Designing a minibinder against a bacterial glutamyl-tRNA amidotransferase

The most distinctive residue at this site on bacterial glutamyl-tRNA amidotransferase is a helical glycine. Having no side chain, it lets a binder come right up to the backbone, amid a surface rich in methionines and lysines.

Target sequence: MSLNEKLSEDLKASMKAKDETKTAVIRQIKTAVMNAEIKLKKEMTDDDIVSVIFSLSKAHNESIESFTKGNRPELAEKEKQELEIIMGYLPKQLTDDELREIVKETITAVNAQSAKEMGKVMGAVMPKVKGRADGTKIGVIVKEFLK

Starting 72-residue binder: DKVEDLFMEAIKALESLNPEKALEPMAEIAVEMDMDPEEMDELLNMMKNFGPLPPDFRERFFRLVEERRARQ

Here is the predicted structure of the unmutated complex.
Amino acid sequence: MSLNEKLSEDLKASMKAKDETKTAVIRQIKTAVMNAEIKLKKEMTDDDIVSVIFSLSKAHNESIESFTKGNRPELAEKEKQELEIIMGYLPKQLTDDELREIVKETITAVNAQSAKEMGKVMGAVMPKVKGRADGTKIGVIVKEFLK
Amino acid sequence: DKVEDLFMEAIKALESLNPEKALEPMAEIAVEMDMDPEEMDELLNMMKNFGPLPPDFRERFFRLVEERRARQ
């Protein structure tokens, strides 16, 4: 079953169950996928949809931080509830420690020594961590190990 | 490190679903590292892991690198 089909089935189920939060989140995901499809002029694969969902999770995390800093805990809590639903469509996320171990092992495996080999390291790391960690965080960790 | 910063810029653009903003930093990486076409294709394939690319992205990337090299 494709991720598009799963999202459509879950939308119907959440509407039937009158789960307003989940219904809204799934509609947000489907809208973001449609917008990306138009913008990128391509049919979205499951991997592409995971990228869209991951981008939404990052936006929700940023909102949680902003509302928390702005002393709006009720809004931060709403964002957390939506984020939990969003994360249910992603693979299990890596902790910082797990990510660092994967990067360290990969650098050793490809015998990378310097920043000039960042592309080589990233190319070997990404299949192991795609959809499970923030790509910017991955890049930062790789830079740290290649110093 | 200029190349590392360019990688981070391109990654951020792709994860934000803005591949158009990744073209300039990727082209600059290719020029800075004096990449041949095979290395450029390797870079392109690696960057696909951070977000979807439109179908014409490869052609535009290669053209931009050629244009930048011609102006040096």
């Amino acid at each position: 079953m494709s991720l598009n089909e799963k999202l459509s089935e879950d939308l119907k189920a959440s509407m039937k169950a009158k789960d307003e939060t989940k219904t809204a989140v799934i509609r947000q995901i489907k809208t973001a996928v449609m917008n990306a499809e138009i913008k990128l002029k391509k049919e979205m694969t499951d991997d592409d949809i995971v990228s869209v969902i991951f981008s939404l999770s990052k936006a929700h995390n940023e909102s949680i931080e902003s509302f928390t800093k702005g002393n709006r805990p009720e809004l931060a809590e709403k964002e957390k509830q939506e984020l939990e639903i969003i994360m249910g469509y992603l693979p299990k996320q890596l902790t910082d420690d797990e990510l660092r171990e994967i990067v360290k092992e990969t650098i050793t495996a490809v015998n990378a020594q310097s920043a000039k080999e960042m592309g080589k390291v990233m190319g070997a790391v990404m299949p192991k961590v795609k959809g499970r960690a923030d790509g910017t965080k991955i890049g930062v960790i790789v830079k740290e190990f290649l110093k | 490190d200029k190349v590392e910063d360019l990688f981070m810029e391109a990654i951020k653009a792709l994860e934000s679903l803005n591949p158009e903003k990744a073209l300039e930093p990727m082209a600059e990486i290719a020029v800075e590292m004096d990449m041949d076409p095979e290395e450029m294709d390797e870079l392109l394939n690696m960057m696909k892991n951070f977000g979807p690319l439109p179908p014409d992205f490869r052609e535009r990337f290669f053209r931009l690198v050629e244009e930048r090299r011609a102006r040096q």

That glycine is the target's Gly135, covered at the start by binder Ile11, Glu15 and Phe50. The binder's first and third helices meet target Met118, Met122 and Met126, while its loops reach the region around target Leu40. All structures and binding effects here are computed, not measured. Each round makes replacements in the incumbent, the best binder so far.

Round 1. My comment on p.Glu4Asp + p.Pro25Leu + p.Asn49Gly: it seems to hurt predicted binding badly. In the first helix, Asp4 gains a salt bridge to target Lys143 but no longer reaches target Ala115 and Met118. Gly49 only grazes target Met126, binder Asn18 loses its hydrogen bond to target Lys39, and position 25 stays off the interface. Lost packing may matter, but no single replacement can be blamed.

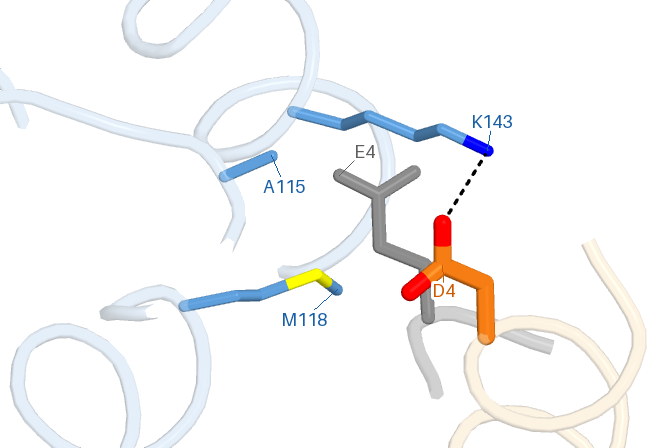
Here p.Glu4Asp is shown with target Ala115, Met118 and Lys143, the old side chain gray, the new one orange and target residues blue. In every panel, a dashed line is a polar contact in that particular model; the text goes by what most predictions agree on, which may be fewer bonds.

Round 2. If I had to sum up the prediction for p.Leu17Gly + p.Asn49Gln, it'd be much worse. Loop residue 17 keeps its backbone hydrogen bond to target Lys39 but loses the side chain resting on target Val52 and Ser55. Gln49 keeps target Met126 and adds Lys130, so I suspect the emptied, more flexible loop.

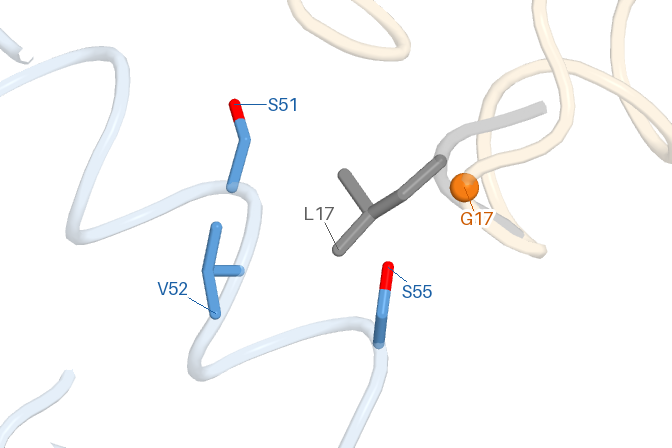
The p.Leu17Gly replacement beside target Ser51, Val52 and Ser55.

Round 3. The modelled outcome of p.Met8Ala + p.Pro54Asn + p.Pro55Tyr is a greatly destabilized complex. No reliable pose emerges, so the new contacts are unknown. Alanine probably cannot match Met8's reach across target Thr136, Gly139 and Lys143, and removing the prolines may loosen the loop facing target Leu40, Lys41 and Lys42.

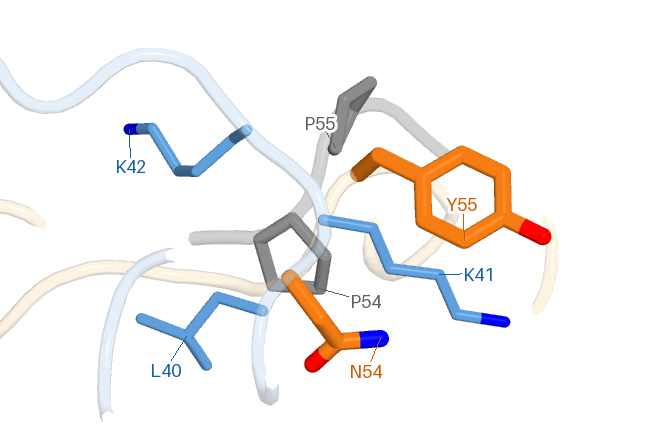
Replacements p.Pro54Asn + p.Pro55Tyr with target Leu40, Lys41 and Lys42.

Round 4. With p.Phe7Ser + p.Ser16Lys, predicted binding weakens. The Phe7 ring lies against target Met118 and Gly119, a nonpolar patch that small, polar serine leaves uncovered. Position 16 only brushes target Ser55 either way, and binder Asp5 loses its salt bridge to target Lys143.

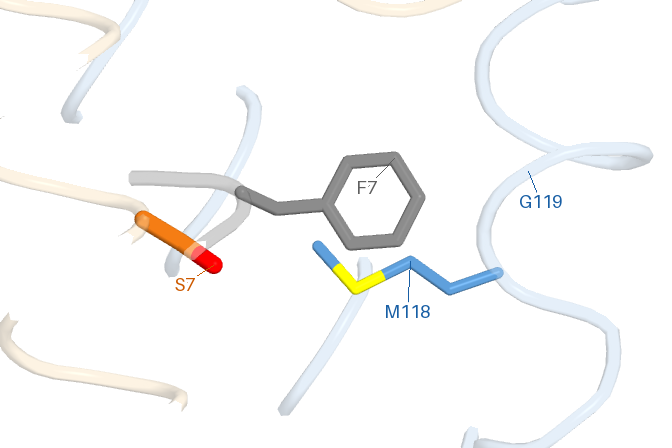
A view of p.Phe7Ser with target Met118 and Gly119.

Round 5. My note on p.Leu17Ser + p.Met46Ile + p.Phe50Val: it appears to hurt modelled binding. Ser17 trades its packing for a hydrogen bond to target Ser55. In the third helix, Ile46 adds target Gly119, while Val50 keeps target Met126 but loses Met122 and Gly135. The gains apparently do not repay the lost hydrophobic contact.

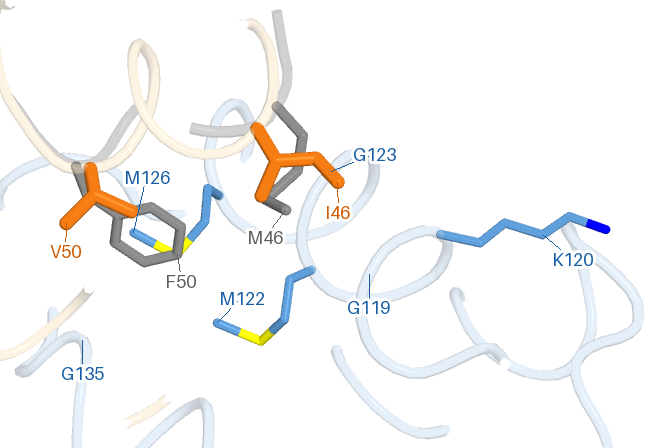
Replacements p.Met46Ile + p.Phe50Val amid target Gly119, Met122, Gly123, Met126 and Gly135.

Round 6. Summed up briefly, p.Asp1Tyr + p.Gly51Tyr + p.Pro55Phe is predicted to be far worse. Tyr1 hardly engages, Phe55 keeps target Lys41 but drops Lys42, and Tyr51 settles on target Met126 as binder Asn49 leaves it. Binder Phe50 also leaves target Met122, suggesting that bulky rings in this loop disturb the adjoining helix.

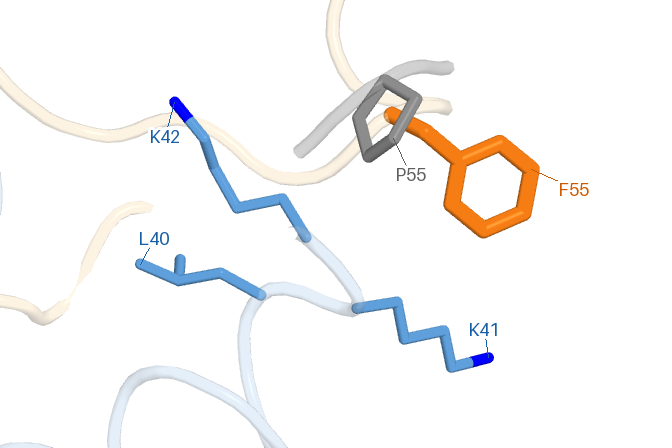
The p.Pro55Phe replacement near target Leu40, Lys41 and Lys42.

Round 7. The computed outcome of p.Glu15Tyr + p.Leu17Val + p.Asn49Asp is a much less stable complex, with no trustworthy pose. In the incumbent, Glu15 pairs with target Lys58 and hydrogen bonds to the backbone of target Gly135. Tyrosine cannot supply that charge, which may contribute, as may the shorter side chain at 17.

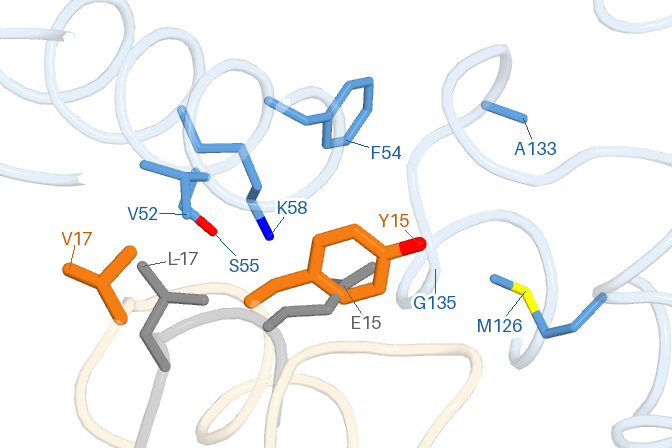
Replacements p.Glu15Tyr + p.Leu17Val with target Val52, Ser55, Lys58 and Gly135.

Round 8. With p.Ile11Thr + p.Glu15Ile + p.Leu17Tyr, expected binding weakens sharply. The binder cannot be placed with confidence, so I can only reason from the old contacts. Both Ile11 and Glu15 sit on target Gly135, and tyrosine may be too large for leucine's place by target Val52.

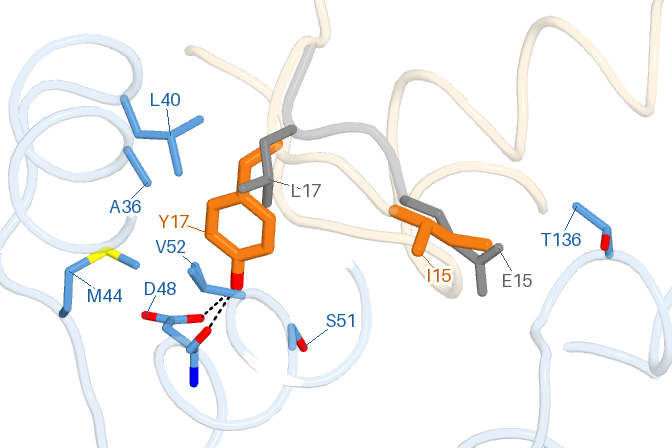
Replacements p.Glu15Ile + p.Leu17Tyr with target Leu40, Ser51, Val52 and Thr136.

Round 9. My comment on p.Asn18Gln + p.Asn49Tyr: it seems not to matter for predicted binding. Gln18 gives up the hydrogen bond to target Lys39, while Tyr49 spreads from target Met126 onto Pro127 and Lys130. The effects may cancel, or both may be small. The starting design remains the incumbent.

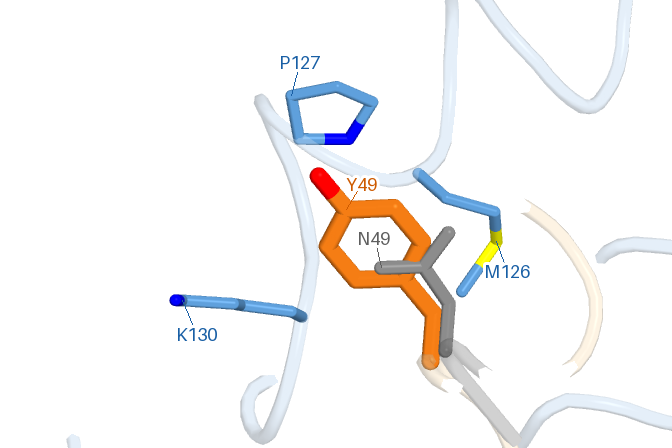
A view of p.Asn49Tyr with target Met126, Pro127 and Lys130.

Round 10. In a word, the prediction for p.Glu15Met + p.Pro55Ile is worse. Met15 lies against target Phe54 and Gly135 but forms neither the salt bridge nor the hydrogen bond of glutamate, and Ile55 only skims target Leu40 and Lys41. Packing may be a poor substitute for polar bonds at 15, though the lost proline confounds that reading.

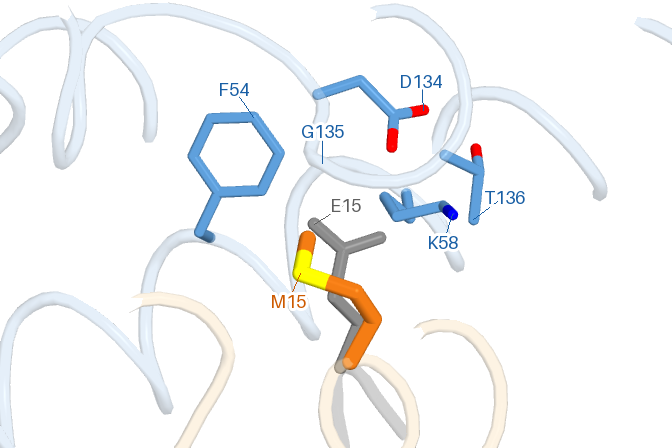
The p.Glu15Met replacement among target Phe54, Lys58, Asp134 and Gly135.

Round 11. The predicted outcome of p.Glu4Asp + p.Ile11Asn + p.Leu53Tyr is severe destabilization of the complex. There is no dependable pose to inspect. Leu53 scarcely meets target Lys42 to begin with, and one possible cause is a polar amide where Ile11 covers target Gly135.

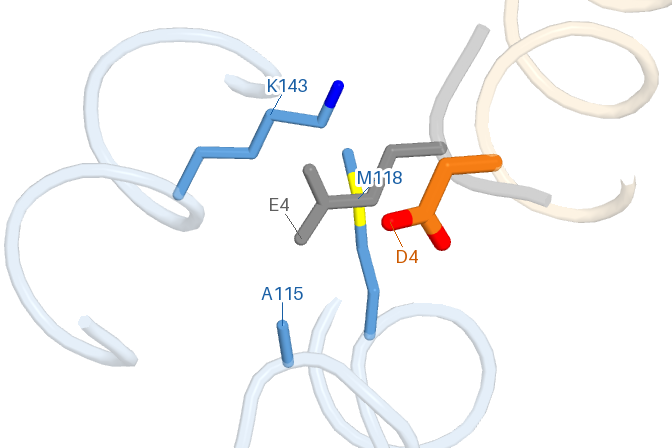
The p.Glu4Asp replacement beside target Ala115, Met118 and Lys143.

Round 12. With p.Glu4Ala + p.Glu15Arg + p.Gly51Phe, modelled binding falls steeply, and the binder's placement is again uncertain. Arginine reverses the charge facing target Lys58, alanine shortens the side chain lying on target Lys143, and phenylalanine adds bulk near target Ser51. Any of these could contribute.

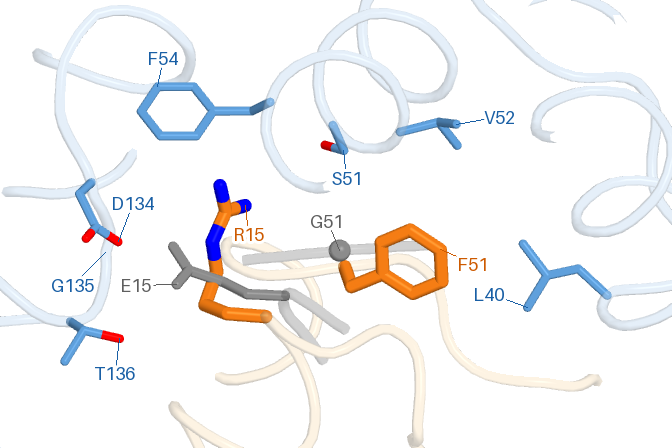
Replacements p.Glu15Arg + p.Gly51Phe with target Leu40, Ser51, Phe54, Asp134 and Gly135.

Round 13. My note on p.Met8Phe + p.Lys12Arg + p.Leu17Ile: it seems to help predicted binding. Phe8 keeps target Thr136 and Gly139 and trades Lys143 for the nonpolar Met118 and Val140. Ile17 retains the backbone bond to target Lys39 and rests on target Ser51 and Val52, while Arg12 stays marginal. Better hydrophobic fit is plausible, though the credit cannot be divided. All three enter the incumbent.

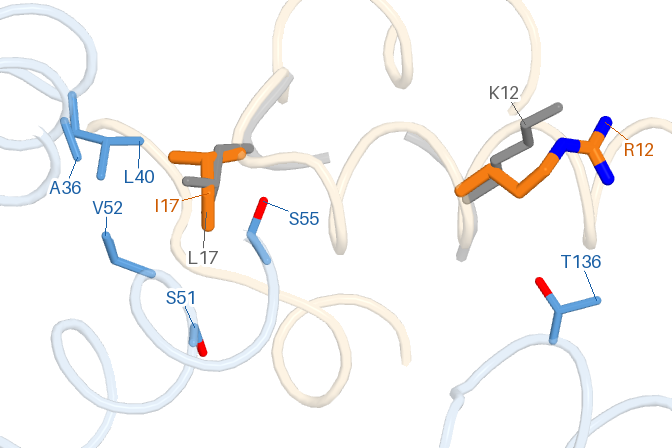
Replacements p.Lys12Arg + p.Leu17Ile with target Ser51, Val52, Ser55 and Thr136.

Round 14. If I had to put the prediction for p.Glu4Asp + p.Phe50Met in a word, it'd be better. Asp4 preserves the salt bridge that Glu4 now makes with target Lys143. Met50 keeps only target Met126, but binder Met33 and Glu42 gain packing on target Lys116 and Lys120, and binder Asn45 hydrogen bonds to the backbone of target Gly123. Flexible methionine may let the third helix settle closer. Both replacements carry forward.

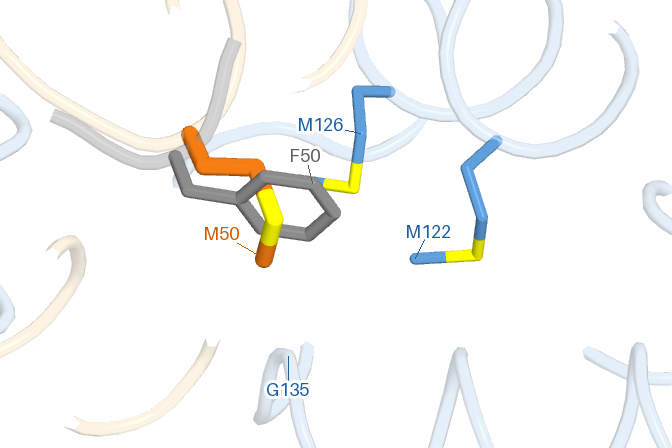
A view of p.Phe50Met with target Met122, Met126 and Gly135.

Round 15. The computed outcome of p.Asn18Gln + p.Asn49Lys is a strongly destabilized complex. Lys49 bonds to the backbone of target Gly123 in place of binder Asn45, and the new packing on target Lys116 and Lys120 disappears. Gln18 also loses the bond to target Lys39, so losses in separate regions may add up.

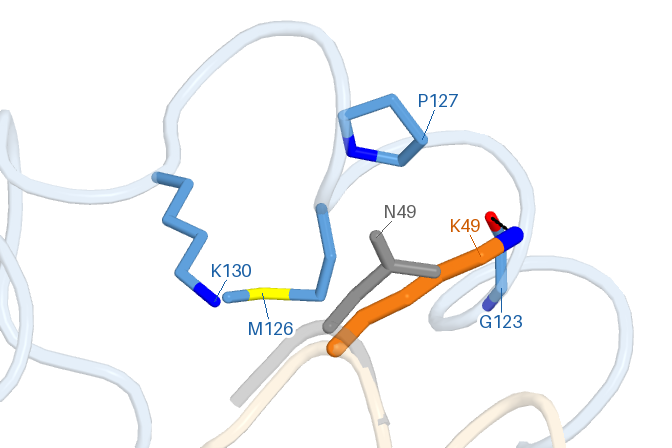
The p.Asn49Lys replacement with target Gly123, Met126, Pro127 and Lys130.

Round 16. With p.Ile11Val + p.Asp34Tyr + p.Met46Phe, predicted binding weakens greatly. Val11 still covers target Gly135, Tyr34 makes no lasting contact, and Phe46 adds target Met126 to Met122. Yet binder Met33, Asn45 and Asn49 each lose contact, at target Lys116, Gly123 and Pro127 respectively, as though the ring props the third helix away.

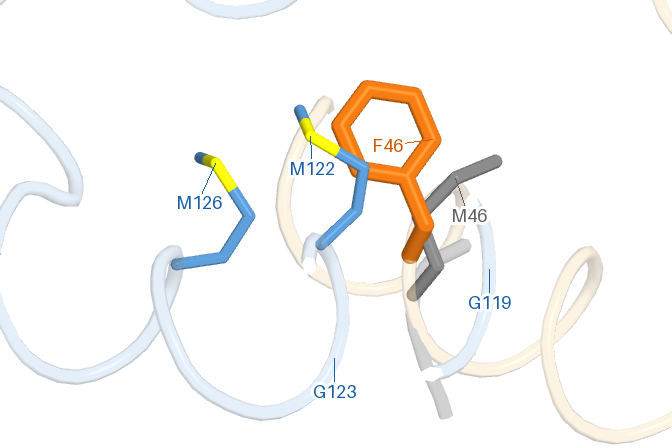
The p.Met46Phe replacement amid target Gly119, Met122, Gly123 and Met126.

Round 17. My comment on p.Asn18Trp + p.Glu39Pro + p.Pro55Gln: it looks very damaging to modelled binding. Trp18 leans on target Lys39 without the hydrogen bond, Pro39 removes a salt bridge to target Lys116, and Gln55 leaves target Lys42. Proline, lacking a backbone amide hydrogen, may also distort the third helix.

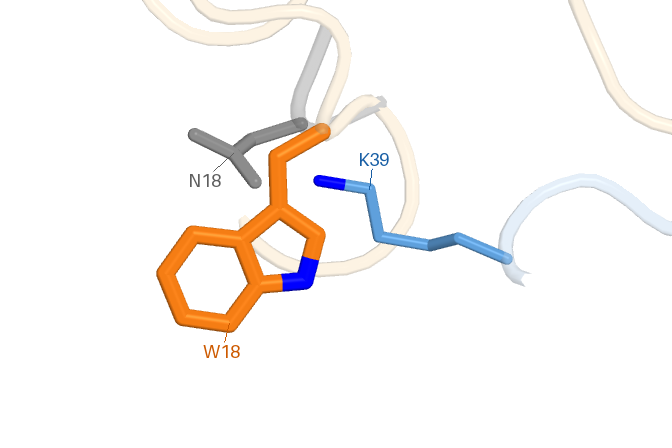
The p.Asn18Trp replacement next to target Lys39.

Round 18. My one-word summary of the prediction for p.Val3Ala + p.Asn49Lys is worse. Position 3 has no stable target contact before or after. Lys49 again takes over the bond to target Gly123, and packing on target Lys116 and Lys120 again vanishes, which may be the cost.

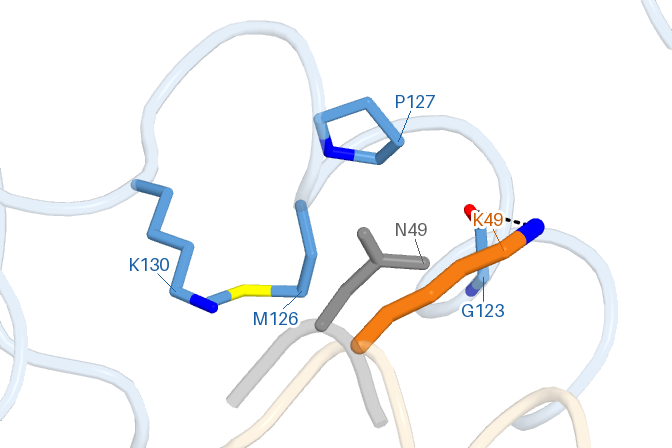
A view of p.Asn49Lys beside target Gly123, Met126, Pro127 and Lys130.

Round 19. The expected outcome of p.Asn49Lys + p.Gly51Ser is a complex about as stable as before, so the incumbent stays. Lys49 replaces binder Asn45 at target Gly123 and adds a backbone hydrogen bond to target Lys130, while the new serine hardly engages. This time the packing on target Lys116 and Lys120 survives, which may explain why lysine is tolerated here.

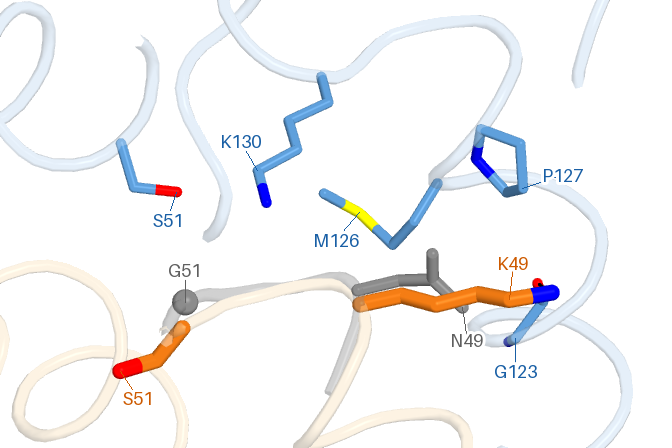
Replacements p.Asn49Lys + p.Gly51Ser with target Ser51, Gly123, Met126, Pro127 and Lys130.

The best design overall comes from round 14 and carries p.Glu4Asp + p.Met8Phe + p.Lys12Arg + p.Leu17Ile + p.Phe50Met. It is predicted to bind far better than the start, with a confidently modelled interface.

Final sequence: DKVDDLFFEAIRALESINPEKALEPMAEIAVEMDMDPEEMDELLNMMKNMGPLPPDFRERFFRLVEERRARQ

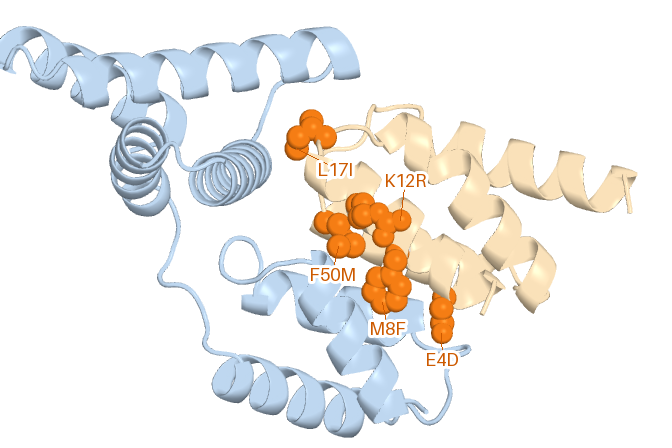
The whole final complex, with the target pale blue, the binder pale orange and side chains differing from the start as orange spheres.

So what does this target want? Every round combines replacements, so preferences at single positions are inferences. The predictions favor hydrophobic cover from the binder's first helix: Phe7 on target Met118, Phe8 across target Thr136, Gly139 and Val140, and Ile11 on target Gly135. They favor glutamate at 15, linking target Lys58 and the Gly135 backbone, and isoleucine or leucine at 17 against target Val52.

In the third helix, the predictions favor flexible methionines at 46 and 50 against target Met122 and Met126, while position 49 can accept larger side chains in some combinations. Binder Asp4 and Glu39 supply acidic partners for target Lys143 and Lys116. The changes to avoid, on these predictions, are small or polar residues at 7, 8, 11 and 17, loss of the charge at 15, aromatic rings at 51, and removal of the loop prolines that face target Leu40 and Lys42.